Client: The target is a Rahnella protein annotated as a predicted beta-glucosidase, Psu2, possibly just one domain: MRSLKISSAVIYFMAKGEKLTRQQVFGQQGNPVYAIWPLGRKWGVAYHDGKRWVSLSYIPLISERDAYDCLICHYYSKF

The starting antibody Fv is: VH: QVQLVQSGAEVKKPGASVKVSCKAFGYTSLTVAIHWVRQAPGQGLEWVGWILPVGGLTRYAQKFQGRVTMTRDTSISTAYMELSRLRSDDTAVYYCARDHELQAFTMESWGQGTMVTVSS VL: DIQMTQSPSSVSASVGDRVTIACQASQYIKNNLNWYQQRPGKAPQLLIYAASTLHSGVPSRFSGSGSGTDFTLTINSLQPEDFATYYCQQRNKLPLTFGGGTKLEIK

Folding the sequences together gives this model.
């Protein structure tokens, strides 16, 4: 599983069937946690709000790039 | 390596508007914010705002809210800042700056600056 | 807004000296602090981000330290090209704010 940090935010690029550990999600010292994962030939993207995962797109996205773009827009919108 | 090239110096009268361009050369991601920062003669740096090219989201410092508009044309890798109702204390060098690929709000690459002079 | 206070406002030093520049935030900013160098007539250039991480290509004689509200830029063994103005900048919240600058002059 690839991961990327953008400033304090952590982004997990999950392979099919992978799961995140409790440490990966909650061990980020309150910093934002995002995940991108495959859904067949499309992509899901979500943000962890500290209690649950919140999908950033109602409909699966066409590409991993579109999921990443969506995630980045959400990150910047918090400021 | 990314290089930012800005439009040339401008001389304006009070009450006018100015639009400064910032063209990026090299590989540029649309998910990296472009900032505008100004520096009055002999003074320090002042953040004006930023635009995120993907989606076009903007944020402006409160003192410029209502007078500044930031836009971009992704087809030509160019960002713009327009400042309206100019007054003499808007005289400054205006820089565009591009964020680090992995560090938000960390201005890695800077344009050469555009001098905007506002005088009667 | 987060006020950033730099000290000293200017410093005179010789080639080979060690110089320390301070930056203080008016509220807690974790490690969300960047340092920039601006040579006369030039655009600023990134030196250090996240308080202590050297930007690519920056000489190792530059170092940053601190967290919370108190931060320091240190230049070991000054070189002629280091005479410039240095700015700290917080990235903890908007508006992004800069310190007033520290002008480093050759003695």
């Amino acid at each position: 599983m690839r991961s990327l940090k953008i400033s304090s935010a952590v982004i997990y690029f999950m392979a099919k069937g992978e799961k995140l550990t409790r440490q990966q999600v909650f061990g980020q010292q309150g910093n934002p946690v995002y995940a991108i994962w495959p859904l067949g030939r499309k992509w899901g993207v979500a943000y962890h709000d500290g209690k649950r995962w919140v999908s950033l797109s109602y409909i699966p996205l066409i590409s991993e790039r579109d999921a990443y773009d969506c995630l980045i827009c959400h990150y910047y919108s918090k400021f | 390596q990314v290089q930012l090239v800005q439009s040339g110096a401008e001389v304006k009268k009070p009450g006018a508007s100015v639009k400064v361009s910032c063209k990026a050369f090299g590989y540029t991601s649309l998910t990296v914010a472009i900032h505008w920062v100004r520096q009055a003669p002999g003074q320090g740096l002042e953040w004006v705002g930023w635009i995120l090219p993907v989606g076009g989201l903007t944020r402006y410092a409160q003192k410029f809210q209502g007078r500044v508009t930031m836009t971009r044309d992704t087809s030509i890798s160019t960002a713009y800042m327009e400042l309206s109702r100019l007054r003499s204390d808007d005289t400054a060098v205006y820089y565009c700056a591009r964020d680090h690929e992995l560090q938000a709000f960390t201005m890695e690459s800077w344009g050469q600056g555009t001098m905007v002079t506002v005088s009667s | 807004d987060i006020q950033m206070t730099q000290s000293p406002s200017s410093v005179s030093a010789s080639v080979g000296d060690r110089v320390t520049i301070a930056c203080q935030a008016s509220q807690y900013i974790k490690n969300n602090l960047n340092w920039y160098q601006q040579r006369p007539g030039k655009a600023p250039q990134l030196l250090i981000y996240a308080a202590s991480t050297l930007h690519s290509g920056v000489p190792s004689r530059f170092s940053g330290s601190g967290s919370g509200t108190d931060f320091t830029l240190t230049i070991n063994s000054l070189q002629p090209e280091d005479f410039a103005t240095y700015y700290c900048q917080q990235r903890n919240k908007l508006p992004l704010t800069f310190g007033g600058g520290t002008k480093l002059e050759i003695k």

How does it sit?

Consultant: All structures and effects here are predicted, with no binding measurements involved. Numbering is sequential along each chain, and binder residues are marked VH or VL. The VH loops cover a target helix from Y68 to S77, with several residues surrounding Y76. CDR-H3 also reaches target L4 and S7, while both chains meet F79.

Client: VH F105 rests against target Y76 and F79. How does F105Y alter the interaction?

Consultant: The predicted interaction is greatly diminished, with no reliable pose. The added hydroxyl may fit poorly among these rings.

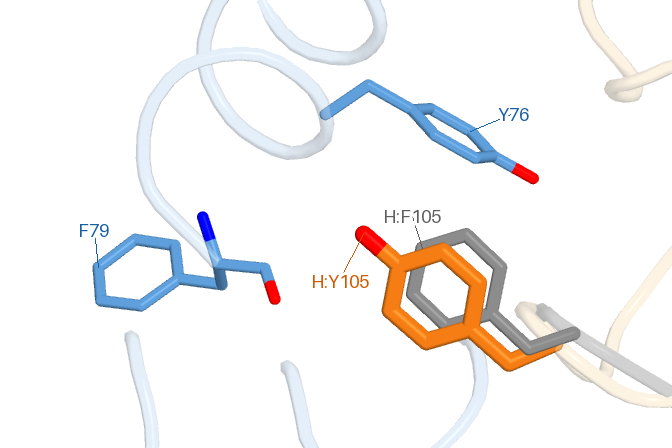
VH F105Y near target Y76 and F79, with the old side chain gray, the new orange and the target blue. Here and below, any dashes link polar atoms that lie close in one sampled model; the description keeps to bonds found in a majority of the models.

Client: VH R59 hydrogen-bonds to the backbone of target S77 and F79 and leans on F79. Is R59F predicted to bind less well?

Consultant: Yes, far weaker binding is expected. No convincing pose emerges, perhaps because phenylalanine cannot supply those bonds.

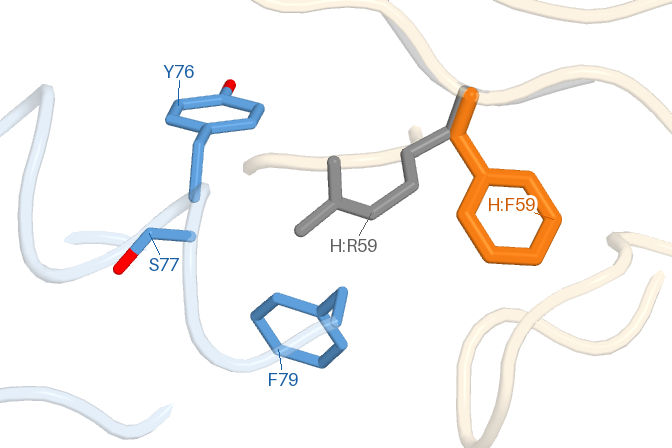
VH R59F overlaid on the earlier pose, near target Y76, S77 and F79.

Client: VH L102 contacts target L4 and shares a backbone hydrogen bond with S7, which VH Q103 and VL R91 graze. Would VH L102N and Q103H with VL R91Q compromise the hold?

Consultant: Yes, a looser hold is predicted. The backbone bond survives and VL Q91 adds a hydrogen bond to S7, but the L4 packing disappears. Losing that nonpolar contact may matter, though the substitutions cannot be separated.

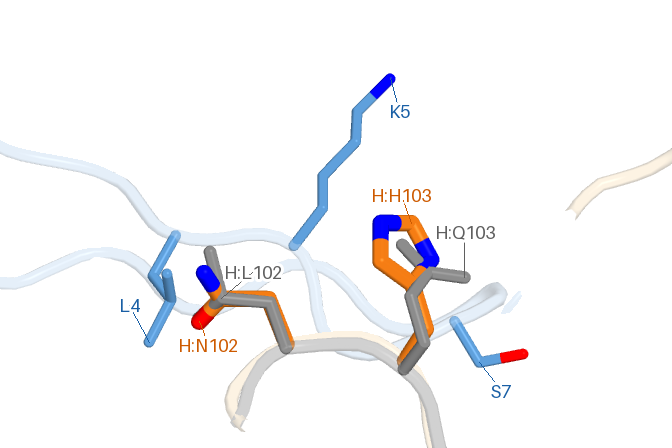
VH L102N and Q103H near target L4, K5 and S7.

Client: The backbone of VH A104 hydrogen-bonds to target S7. What does A104P do?

Consultant: It enhances the predicted interaction, and this becomes the working design. Proline gives up that bond but nestles against target I6, S7, Y75 and Y76. Its ring probably fills space between strand and helix, and may stiffen the loop.

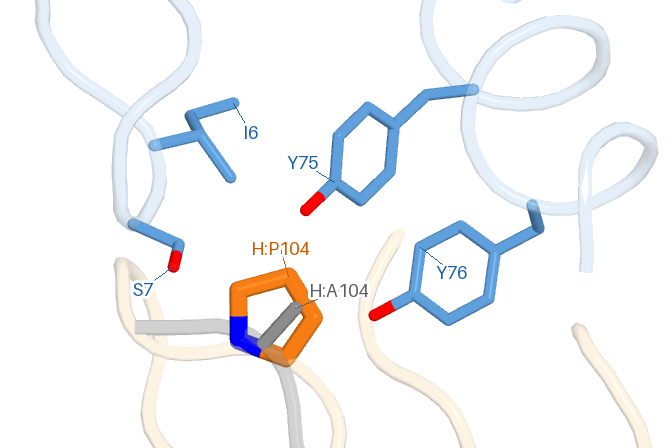
VH A104P near target I6, S7, Y75 and Y76.

Client: Is weaker binding predicted for VH L102H, replacing the leucine that meets target L4 and S7?

Consultant: Yes, weaker binding is expected. Both contacts persist, so they don't explain the decline. Leucine may simply suit the nonpolar L4 better than histidine does.

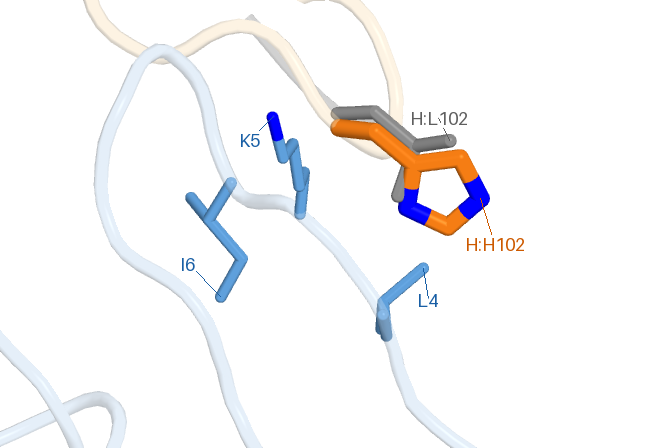
VH L102H near target L4, K5 and I6.

Client: VH W50 touches target Y76, VH F105 touches Y76 and F79, and VL R91 brushes S7. Would VH W50Y and F105L with VL R91P loosen the hold?

Consultant: Yes, the modelled hold weakens. VH Y50 and L105 retain the packing partners, and VH Y50 adds a hydrogen bond to Y76's backbone. VL P91 grazes F79 and VH P104 now reaches it, but VH R59 loses both its F79 contacts, which might outweigh the gains.

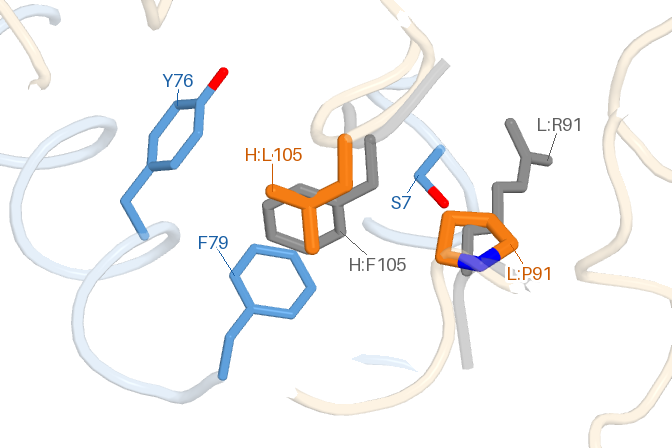
VH F105L and VL R91P near target S7, Y76 and F79.

Client: VH A33 sits against target Y76. How does A33R affect the interaction?

Consultant: The computed interaction is sharply diminished, leaving no dependable pose. A long, charged side chain probably cannot be accommodated beside that ring.

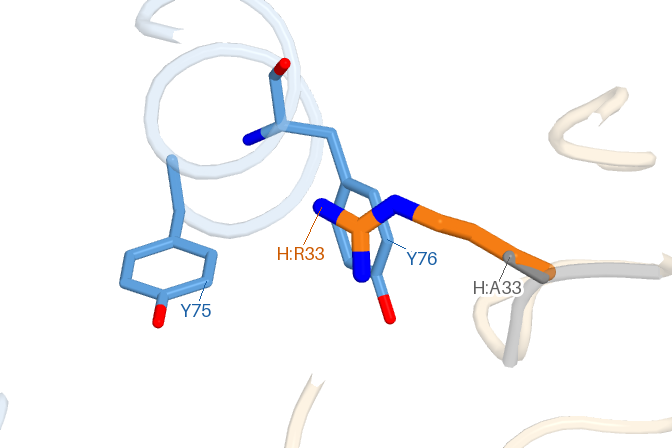
VH A33R overlaid on the earlier pose, near target Y75 and Y76.

Client: VH E108 has no lasting target contact. Is E108D expected to bind less well than the working design?

Consultant: No, comparable binding is predicted. Aspartate keeps the charge and likewise makes no stable contact, plausibly explaining this. The substitution is not kept.

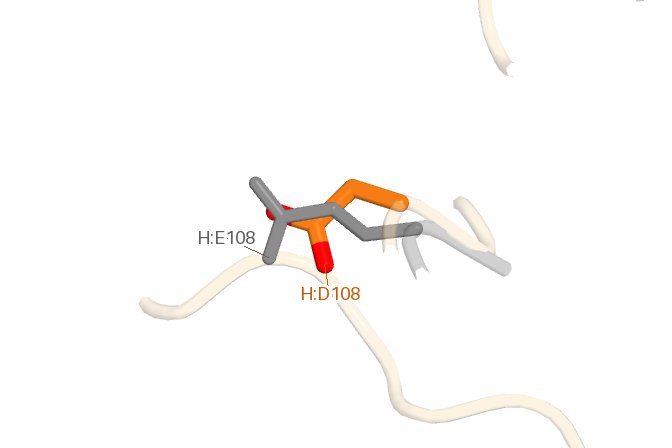
VH E108D, with no target residue close enough to draw.

Client: VH W50 meets target Y76, VH L52 spans I72, C73 and Y76, and VH V54 touches D69. Would W50M, L52W and V54K together compromise the hold?

Consultant: Yes, severely, according to the prediction. No credible pose remains. Reshaping this nonpolar patch may spoil its fit along the helix, but no single substitution can be blamed.

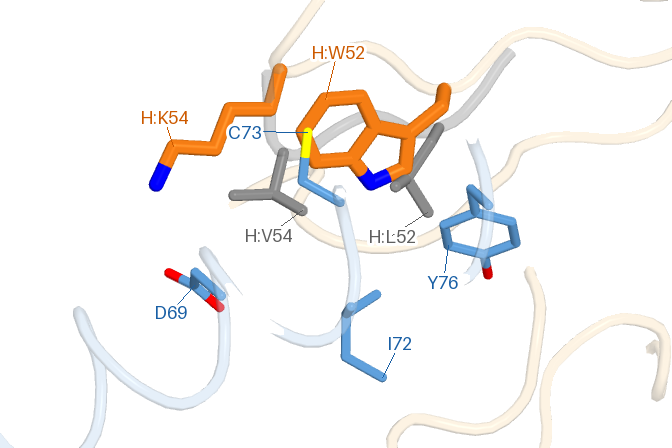
VH L52W and V54K near target D69, I72, C73 and Y76.

Client: VH W50 and F105 contact target Y76, while VH F105 and VL L94 contact F79. What do VH W50Y and F105V with VL L94I do?

Consultant: They leave the predicted strength about unaltered and are not kept. VH Y50 still packs against Y76, and both it and the VH A33 backbone gain hydrogen bonds to that residue. VH V105 and VL I94 touch F79, but the valine misses Y76, and VH R59 stops packing against F79. Gains and losses may cancel.

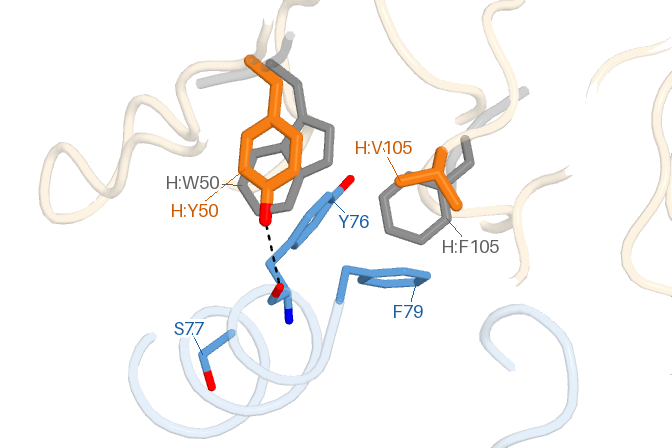
VH F105V and W50Y near target Y76, S77 and F79.

Client: Is VL L94I alone, at that contact with target F79, predicted to weaken binding?

Consultant: No, similar binding is expected, so the working design stands. Isoleucine still meets F79, presumably offering an equivalent nonpolar surface.

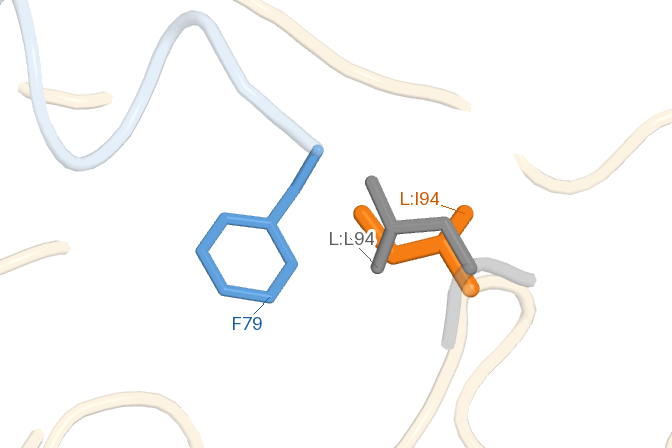
VL L94I beside target F79.

Client: VH L57 lies on target Y76 and S77, VH P104 on I6, S7, Y75 and Y76, and VH F105 on Y76 and F79. Would L57H, P104R and F105N together loosen the hold?

Consultant: Yes, a much weaker hold is predicted. VH H57 shifts to target C73. VH R104 loses I6, though it packs against Y75, Y76 and F79 and hydrogen-bonds with S7 and F79. VH N105 disengages, and VH R59 and VL L94 lose F79. The polar replacements probably dismantle the cover around the target's rings.

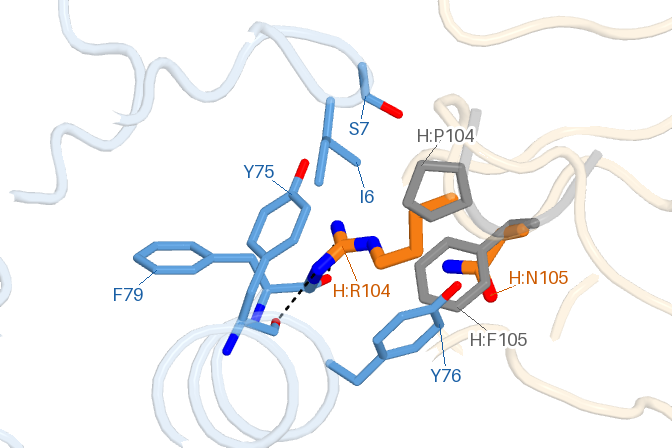
VH P104R and F105N near target I6, S7, Y75, Y76 and F79.

Client: VH A33 touches target Y76, while VH G55 and VL K93 make no consistent contact. How do VH A33L and G55S with VL K93T alter the interaction?

Consultant: The predicted interaction is greatly enhanced, and all three enter the working design. VH L33 rests on Y76, VH S55 skims C73, and VL T93 stays clear, while VH D99 loses its hydrogen bond to Y76. Leucine may fill the space beside the ring better, but its contribution is not isolated.

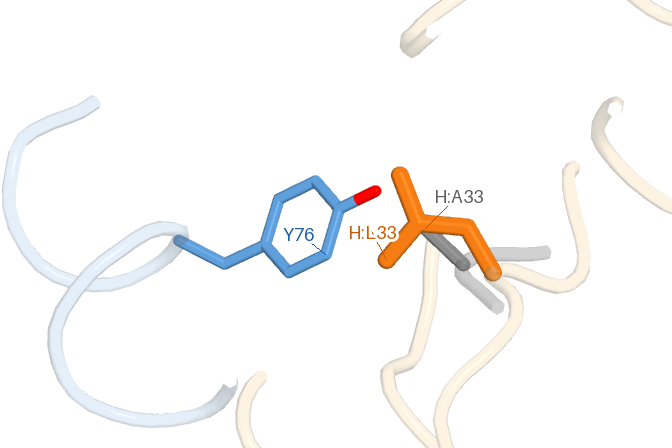
VH A33L beside target Y76.

Client: Is VH R59E, replacing the arginine that grips target S77 and F79, expected to bind less well?

Consultant: Yes, far weaker binding is predicted, without a trustworthy pose. Like phenylalanine, glutamate cannot donate side-chain hydrogen bonds, and its charge may repel the backbone oxygens.

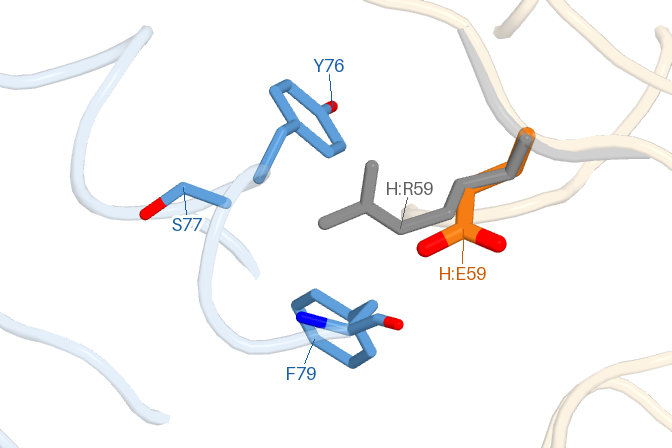
VH R59E overlaid on the earlier pose, near target Y76, S77 and F79.

Client: VH H100 has no persistent target contact. Would H100A compromise the hold?

Consultant: Unlikely; the hold is predicted to tighten, so the substitution is kept. Alanine makes no stable contact either, and the backbone bond between VH L102 and target S7 disappears. The contacts don't explain this gain.

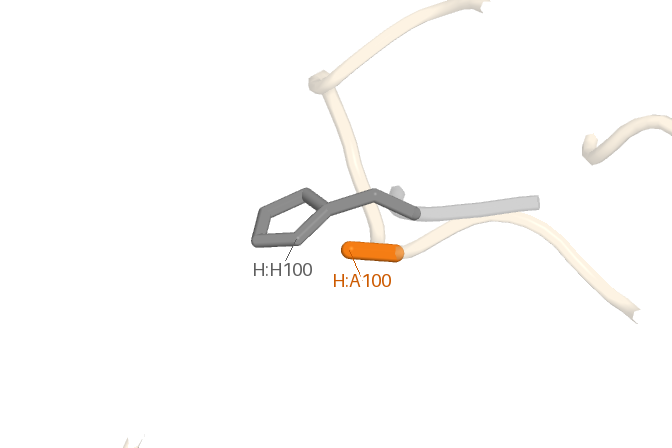
VH H100A, with no target residue close enough to draw.

Client: Which design is best overall?

Consultant: The one carrying VH A33L, G55S, H100A and A104P with VL K93T. It has a confidently modelled interface and is predicted to bind far better than the start: VH: QVQLVQSGAEVKKPGASVKVSCKAFGYTSLTVLIHWVRQAPGQGLEWVGWILPVSGLTRYAQKFQGRVTMTRDTSISTAYMELSRLRSDDTAVYYCARDAELQPFTMESWGQGTMVTVSS VL: DIQMTQSPSSVSASVGDRVTIACQASQYIKNNLNWYQQRPGKAPQLLIYAASTLHSGVPSRFSGSGSGTDFTLTINSLQPEDFATYYCQQRNTLPLTFGGGTKLEIK

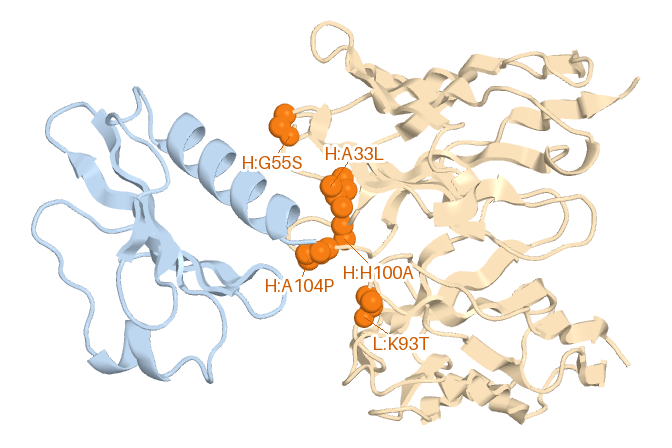
The final complex, with the target pale blue, the binder pale orange and the substituted side chains as orange spheres.

Client: What does this target want from a binder?

Consultant: The predictions favor nonpolar cover around target Y76 and F79, supplied by VH L33, W50, L52, L57 and F105 and VL L94, where isoleucine also serves. VH T31 and V54 extend the contact along the helix. The predictions also favor arginine at VH 59 for backbone hydrogen bonds, proline at VH 104 between strand and helix, and leucine at VH 102 against target L4, with alanine preferred to histidine at VH 100.

They argue against arginine at VH 33, tyrosine at VH 105, polar replacements at VH 102 and wholesale changes to the nonpolar patch. Extra hydrogen bonds bring no predicted gain in designs that also sacrifice packing.